Interviewer: The starting design is a nanobody against dihydrodipicolinate reductase from Roseobacteraceae.

Target: MRLCRALMPLVLLLCGPVSAQTQLSPEEFMDHAAGRTLTFESLGTGRLVGIEEFLSRQRTVWARSDGSCTYGEVTLTDSQVCFRYEDQWGVNHCWTPYEVDGTIIVVSPGGSRQRVSRITDQPVACYDPPMS

Starting binder: EVKLVESGGGLVQPGGSLRLSCAASGGIGRIVLMGWYRQTPGKQRDLVADILSSGNIAYGDSVKGRFTISRDNTKNTVYLQMNSLKPEDTAVYYCARIDRVPYGRFYRPYSYWGQGTQVTVSS

Computed backbone of the complex, before any changes:
Amino acid sequence: MRLCRALMPLVLLLCGPVSAQTQLSPEEFMDHAAGRTLTFESLGTGRLVGIEEFLSRQRTVWARSDGSCTYGEVTLTDSQVCFRYEDQWGVNHCWTPYEVDGTIIVVSPGGSRQRVSRITDQPVACYDPPMS
Amino acid sequence: EVKLVESGGGLVQPGGSLRLSCAASGGIGRIVLMGWYRQTPGKQRDLVADILSSGNIAYGDSVKGRFTISRDNTKNTVYLQMNSLKPEDTAVYYCARIDRVPYGRFYRPYSYWGQGTQVTVSS
């Protein structure tokens, strides 16, 4: 619901819509994610970014749009959920999670935003299994 | 039939050490992750350590620097070296494994648990 004040005799101000946004703790995000598979889409374009299966609160399988998969490690800070992947081990991808109108949004320090468009119990599909 | 056999638990004094082992056998897939979880009464199982088939390792925060996981791939066996043990480490320790089982051109992960081994650190 948009917040607007009633118009008064001085009808000089109209309020626009205000979207509610609640920051999730990293632990709250993991309560939604653990044991499940989350689809991430770019917030602005709706394009698929990837599909992340949470094998546990610490381990994931990240499936990319080209069908390739990698294993991930999850670590939590006070405010962020961070992911490191075996094929890019030197890079730590950290996200601040939010809930907006019943949808989970994640925001990077650089301002990139992704939406969790689907949550399922189905494992990710990989073209080939990760090598042992 | 999937089997996980833990051994090496027991009683130890604070500051002491124990080494757990877990031998995996059976199953129709490939083992892609083995590890250890622990549980105290009334709580959920918490990660102690795991190791991926690639060799990548993760530890629970409370055990980093004190515990070391290792694996012998030829025997499908994982080991947990537990040093500088504290009374807070008292728990049932469960070996865990994740197998990847073929499903068409894809795979499905399945988790399996051992029977558990008691570790008691007396204060």

How does it sit?

Designer: Every structure and outcome here is computed, with no experimental confirmation. Numbering is sequential along each chain, not by an antibody scheme.

In the binder's CDR2, Asp50 forms a salt bridge with target Arg59, Asn56 hydrogen-bonds to that arginine, and Ser54 hydrogen-bonds to target Glu86. Binder Leu52 and CDR1's Val32 rest against target Tyr71. CDR3 reaches target Leu55 and follows the target loop from Pro123 to Pro130.

Interviewer: The first round is Leu52Thr. Is binding stronger or weaker?

Designer: Weaker, by prediction. Leu52 nestles against target Arg59, Tyr71 and Glu86, while the threonine variant cannot be placed reliably. A shorter, more polar side chain probably covers that patch less well. The start remains the working design.

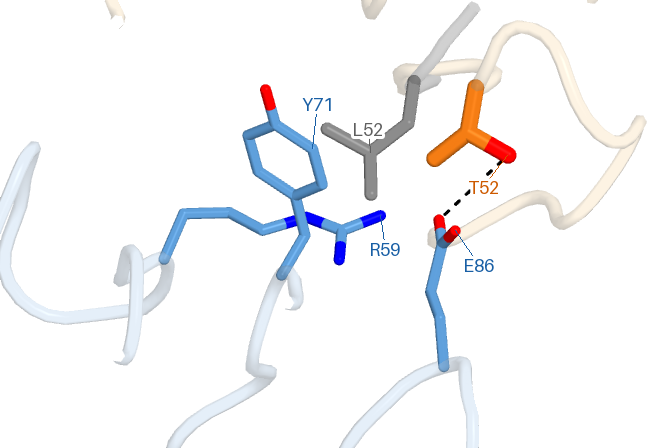
Leu52Thr beside target Arg59, Tyr71 and Glu86, with the old side chain gray, the new one orange and target residues blue. In every panel, a dashed line is a polar contact in that particular model; only those that persist from model to model count as bonds in the text.

Interviewer: What is the net effect of Leu52Glu+Ser53Tyr?

Designer: A predicted loss in binding, so neither is kept. Ser53 only grazes target Met131 and Ser132, whereas Leu52 is central to the CDR2 contact. The variant has no dependable pose, and this round cannot separate the replacements.

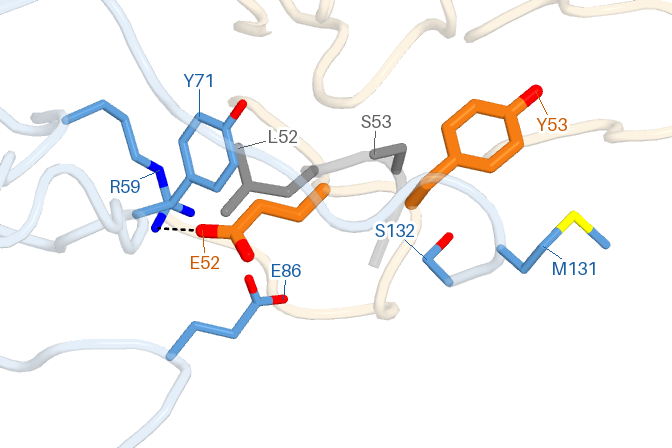
Leu52Glu+Ser53Tyr with target Arg59, Tyr71, Glu86, Met131 and Ser132.

Interviewer: Does Leu52Glu alone make the association less stable?

Designer: Yes, it is modelled as less stable and is dropped. Its placement is uncertain too. Glutamate might seem a partner for target Arg59, but it would also put negative charge near target Glu86 and sacrifice leucine's nonpolar surface.

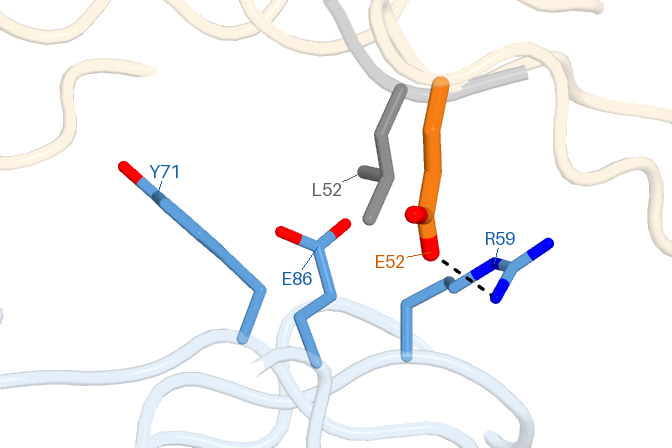
Leu52Glu with target Arg59, Tyr71 and Glu86.

Interviewer: How would you summarise Tyr103Gly?

Designer: Enhanced predicted binding, and it enters the working design. Neither residue at this CDR3 position holds a steady target contact. Elsewhere, binder Leu47 gains target Ser56, while binder Ile98 and Pro109 lose their packing against target Leu55 and Pro123, respectively. The contacts don't explain the gain, though glycine may let the loop bend more comfortably.

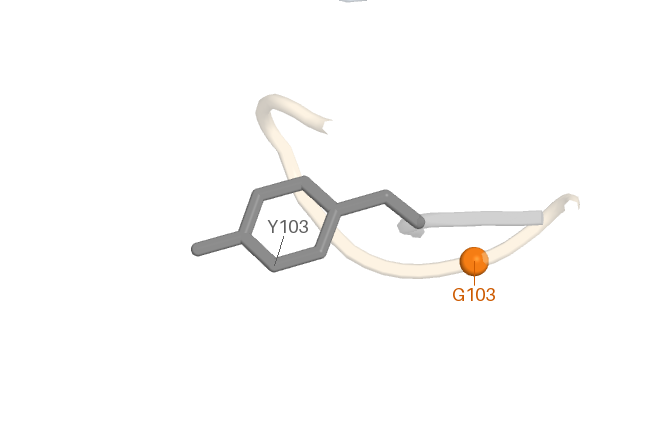
Tyr103Gly, with the old binder laid onto the new pose and no target residue close enough to draw.

Interviewer: Stronger or weaker with Asn56Val+Arg108Tyr?

Designer: Far weaker in the prediction, so both are discarded. Asn56 hydrogen-bonds to target Arg59 and leans on target Trp89, while CDR3's Arg108 just brushes target Pro123. Valine's side chain cannot make that hydrogen bond, a plausible cost, but with paired replacements and no trustworthy pose the cause stays open.

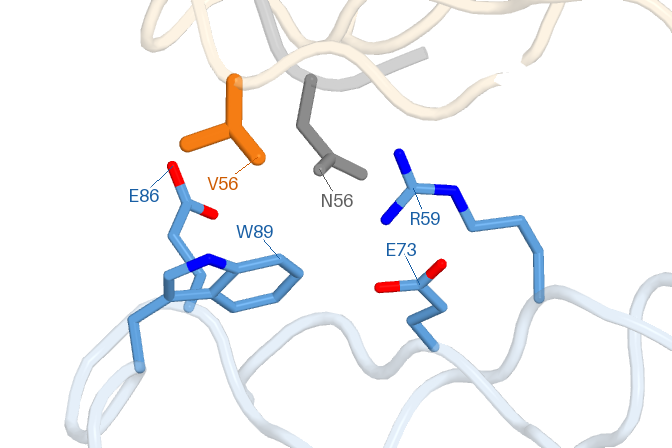
Asn56Val with target Arg59, Glu73, Glu86 and Trp89.

Interviewer: What does Ser53Lys+Ala58Phe do on balance?

Designer: It gives a net loss in computed binding and is not kept. Position 53 has no lasting contact either way. Ala58, in CDR2, skims target Gln58 and Arg59, whereas phenylalanine meets target Glu73. The binder shifts, its Leu47 leaves target Ser56, and target Arg59 loses both binder Leu52's packing and binder Asn56's hydrogen bond. The ring may be too bulky here.

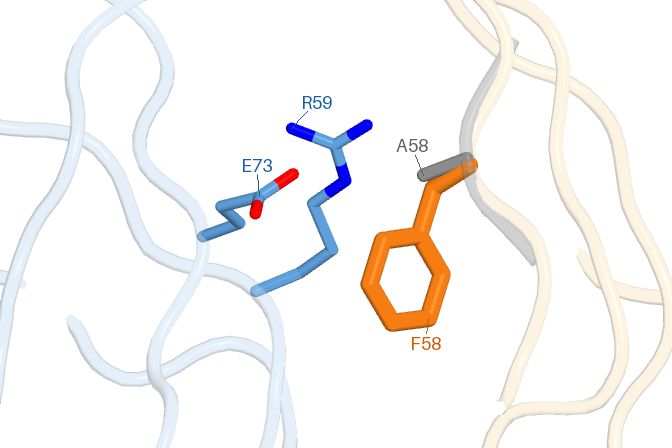
Ala58Phe with target Arg59 and Glu73, the old binder laid onto the new pose.

Interviewer: Does Ala58Ile destabilise the complex?

Designer: No, predicted stability is about the same. Isoleucine fits against target Gln58, Arg59 and Glu73. Binder Leu33, Tyr37 and Ile98 pick up target Arg59, Ser56 and Leu55, respectively, while binder Leu47 loses that serine. The added contact brings no clear benefit, so the working design keeps alanine.

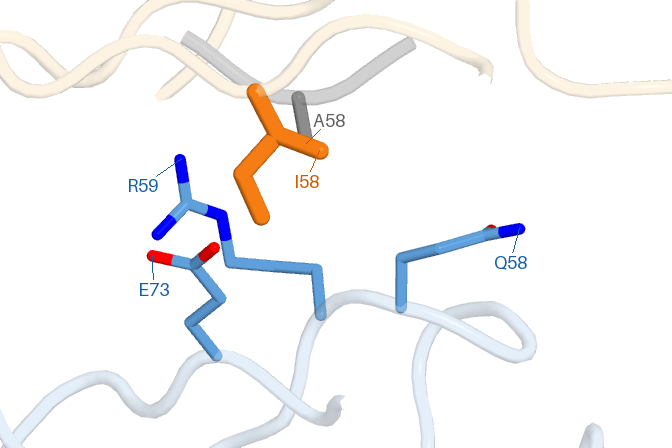
Ala58Ile with target Gln58, Arg59 and Glu73.

Interviewer: Sum up the consequence of Ser54Met+Arg100Leu.

Designer: Greatly reduced binding is predicted, and the pair is rejected. Ser54 hydrogen-bonds to target Glu86, while CDR3's Arg100 only skims target Pro129 and Met131. No reliable pose emerges. Losing the serine hydroxyl may matter, though removing arginine's charge could contribute.

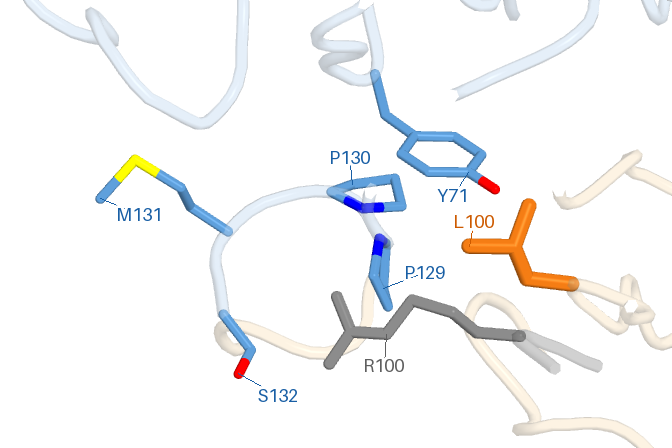
Arg100Leu with target Tyr71 and Pro129 through Ser132.

Interviewer: Which word fits Leu52Tyr+Arg105Gly, stronger or weaker?

Designer: Weaker, as modelled, so the working design stands. Tyrosine retains target Tyr71 and Glu86 but trades target Arg59 for Trp89. In CDR3, Arg105 brushes target Tyr127, and glycine brushes both that residue and target Asp128. The binder moves, gaining a hydrogen bond from its Tyr37 to target Ser56 but losing the one from its Asn56 to target Arg59. A looser hold on that arginine may again be the cost.

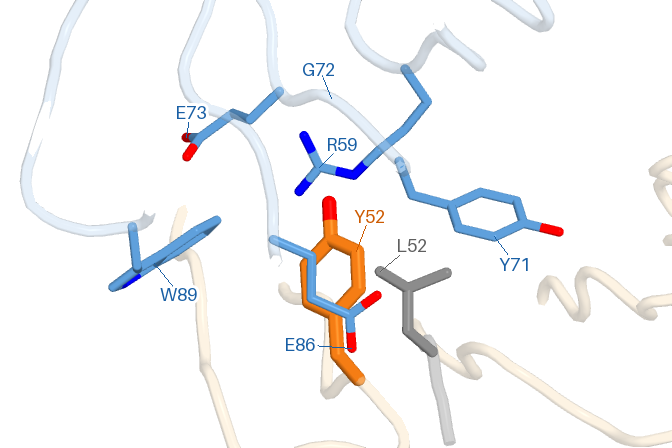
Leu52Tyr with target Arg59, Tyr71, Glu86 and Trp89.

Interviewer: What is the net effect of Ala58Ile+Pro109Tyr?

Designer: A predicted gain in binding, and both join the working design. Ile58 again meets target Gln58, Arg59 and Glu73. Where Pro109 rests on target Val124, tyrosine lies against target Leu55, Val61 and Tyr71, hydrogen-bonding to the last. Target Arg59 also gains packing from binder Leu33 and a bond to binder Asn56's backbone. Since Ala58Ile alone changes little, the tyrosine probably drives the gain, at least alongside isoleucine.

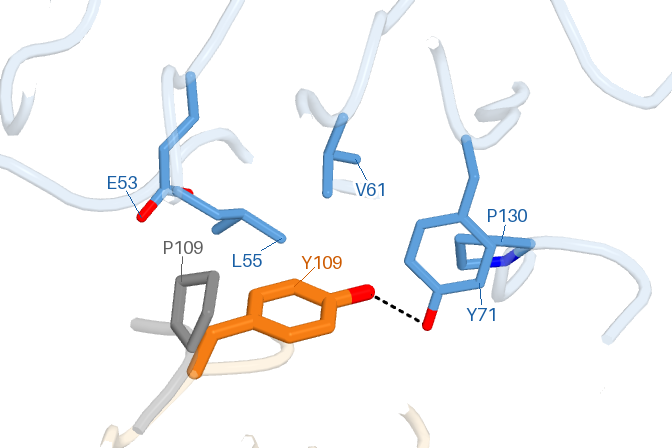
Pro109Tyr with target Leu55, Val61 and Tyr71, the old binder laid onto the new pose.

Interviewer: Is the association less stable with Arg30Ser+Val32Ala?

Designer: No, it is predicted to be more stable, and both carry forward. These CDR1 side chains shrink: position 30 gives up a faint contact with target Ser132, and position 32 now only grazes target Tyr71. Binder Arg108 and Tyr110 gain target Ala125 and Pro123, respectively, while binder Arg100 loses a hydrogen bond to target Ser132 and binder Tyr107 leaves target Pro129. Trimming CDR1 may let CDR3 settle differently, but neither replacement can be credited alone.

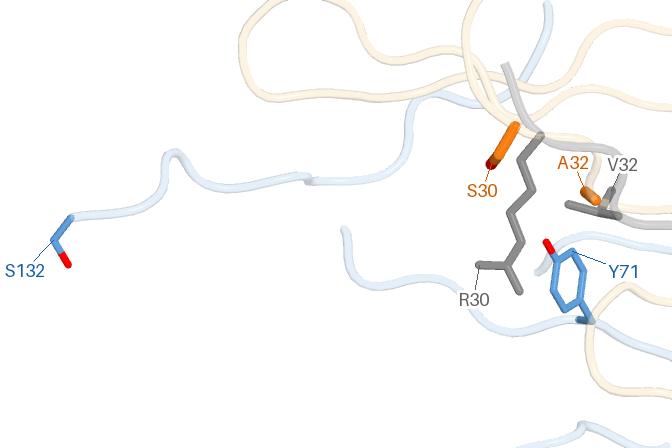
Arg30Ser+Val32Ala with target Tyr71 and Ser132.

Interviewer: What is your summary of Arg105Gly+Phe106Arg?

Designer: Sharply reduced computed binding, so neither stays. Arg105 now lies against target Tyr127 and Pro130 and shares a backbone hydrogen bond with target Asp128. Phe106 covers target Ala125, Cys126 and Tyr127. Both replacements leave only glancing contacts, suggesting that this loop needs broad side-chain coverage.

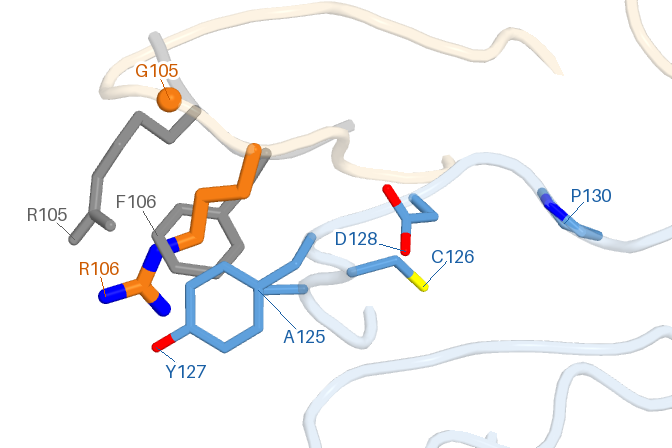
Arg105Gly+Phe106Arg with target Ala125 through Asp128 and Pro130.

Interviewer: Does Tyr107Lys+Tyr109Asp bind more strongly or more weakly?

Designer: Far more weakly, by prediction, and it is set aside. Tyr107 runs along target Cys126, Tyr127 and Asp128, bonding backbone to backbone with the cysteine, whereas lysine merely brushes target Val124 and Ala125. Aspartate loses Tyr109's hold on target Val61 and Tyr71. The binder shifts, and its Leu33 and Asp50 lose their packing against target Arg59. Charged side chains seem poor substitutes for this pair of rings.

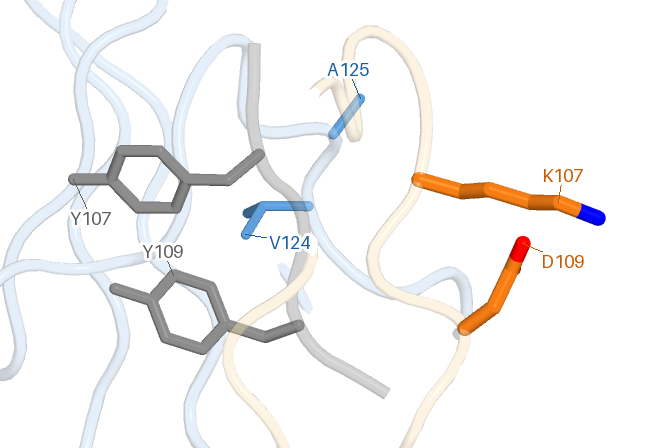
Tyr107Lys+Tyr109Asp with target Val124 and Ala125, the old binder laid onto the new pose.

Interviewer: Where does Ile57Leu+Tyr107Leu leave binding overall?

Designer: At a large predicted loss, so the working design is unchanged. CDR2's Ile57 hardly reaches target Arg59, which makes losing Tyr107's ring along the target loop the likelier cause. That is an inference, since the replacements come together and the variant's placement is unresolved.

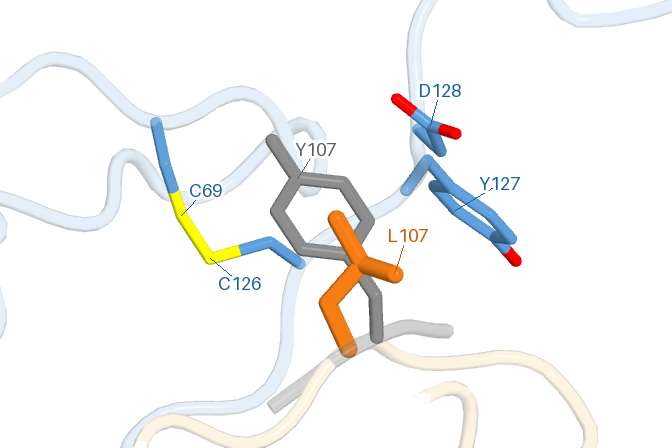
Tyr107Leu with target Cys69, Cys126, Tyr127 and Asp128.

Interviewer: Does Leu52Asp+Ser54Met make the complex less stable?

Designer: Yes, much less stable in the model, and both are dropped. They remove the leucine lying against target Arg59 and Tyr71 and the hydroxyl bonded to target Glu86. No convincing pose results, echoing the earlier polar replacements at 52 and the other pair containing Ser54Met.

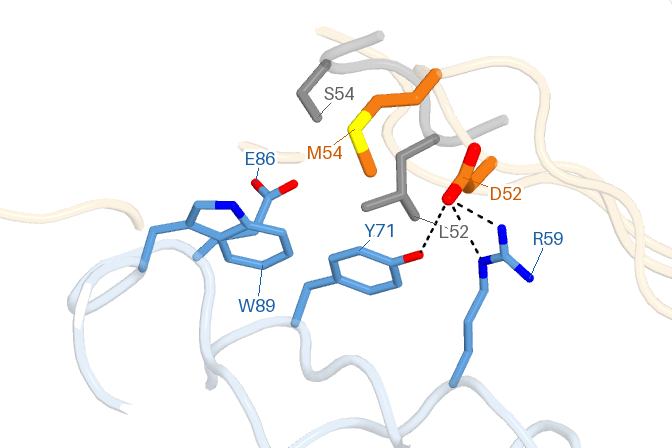
Leu52Asp+Ser54Met with target Arg59, Tyr71, Glu86 and Trp89.

Interviewer: And the binding consequence of Ile58Asn+Phe106Leu?

Designer: Greatly reduced predicted binding, so neither is adopted. Asparagine keeps target Glu73 but loses target Gln58 and Arg59. Leucine keeps target Ala125 and Tyr127 but loses target Cys126. Thinner packing at both sites may be responsible, in unknown shares.

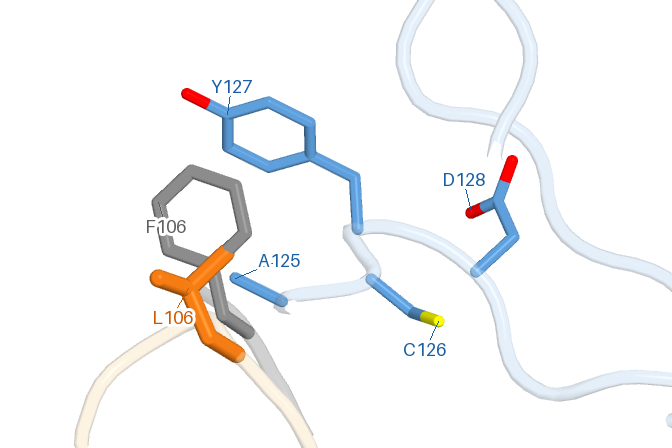
Phe106Leu with target Ala125 through Asp128.

Interviewer: Which design comes out best overall?

Designer: The one carrying Arg30Ser+Val32Ala+Ala58Ile+Tyr103Gly+Pro109Tyr. Its predicted binding is far better than the start's, and its interface is modelled with confidence.

Final binder: EVKLVESGGGLVQPGGSLRLSCAASGGIGSIALMGWYRQTPGKQRDLVADILSSGNIIYGDSVKGRFTISRDNTKNTVYLQMNSLKPEDTAVYYCARIDRVPGGRFYRYYSYWGQGTQVTVSS

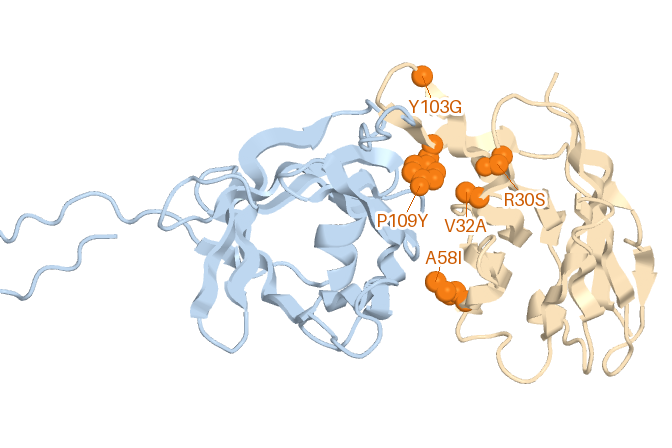
The whole final complex, with the target pale blue, the binder pale orange and side chains that differ from the start as orange spheres.

Interviewer: So what does this target want from a binder?

Designer: The predictions favor surrounding target Arg59 with an acidic Asp50, a hydrogen-bonding Asn56 and the aliphatic Leu33, Leu52 and Ile58, while binder Ser54 offers a small hydroxyl to target Glu86.

In CDR3 they favor aromatics: Phe106 and Tyr107 along target Ala125 to Asp128, and Tyr109 against target Val61 and Tyr71. Backbone hydrogen bonds from binder Arg105 and Tyr107 fasten the target loop. Glycine is favored at binder position 103, as are small residues at 30 and 32 taken together.

They argue against polar or acidic residues at binder position 52. From paired replacements only, they also discourage large rings at 52 or 58, removing the hydrogen-bonding groups at 54 and 56, and exchanging the aromatics at 106, 107 and 109 for charged or smaller side chains.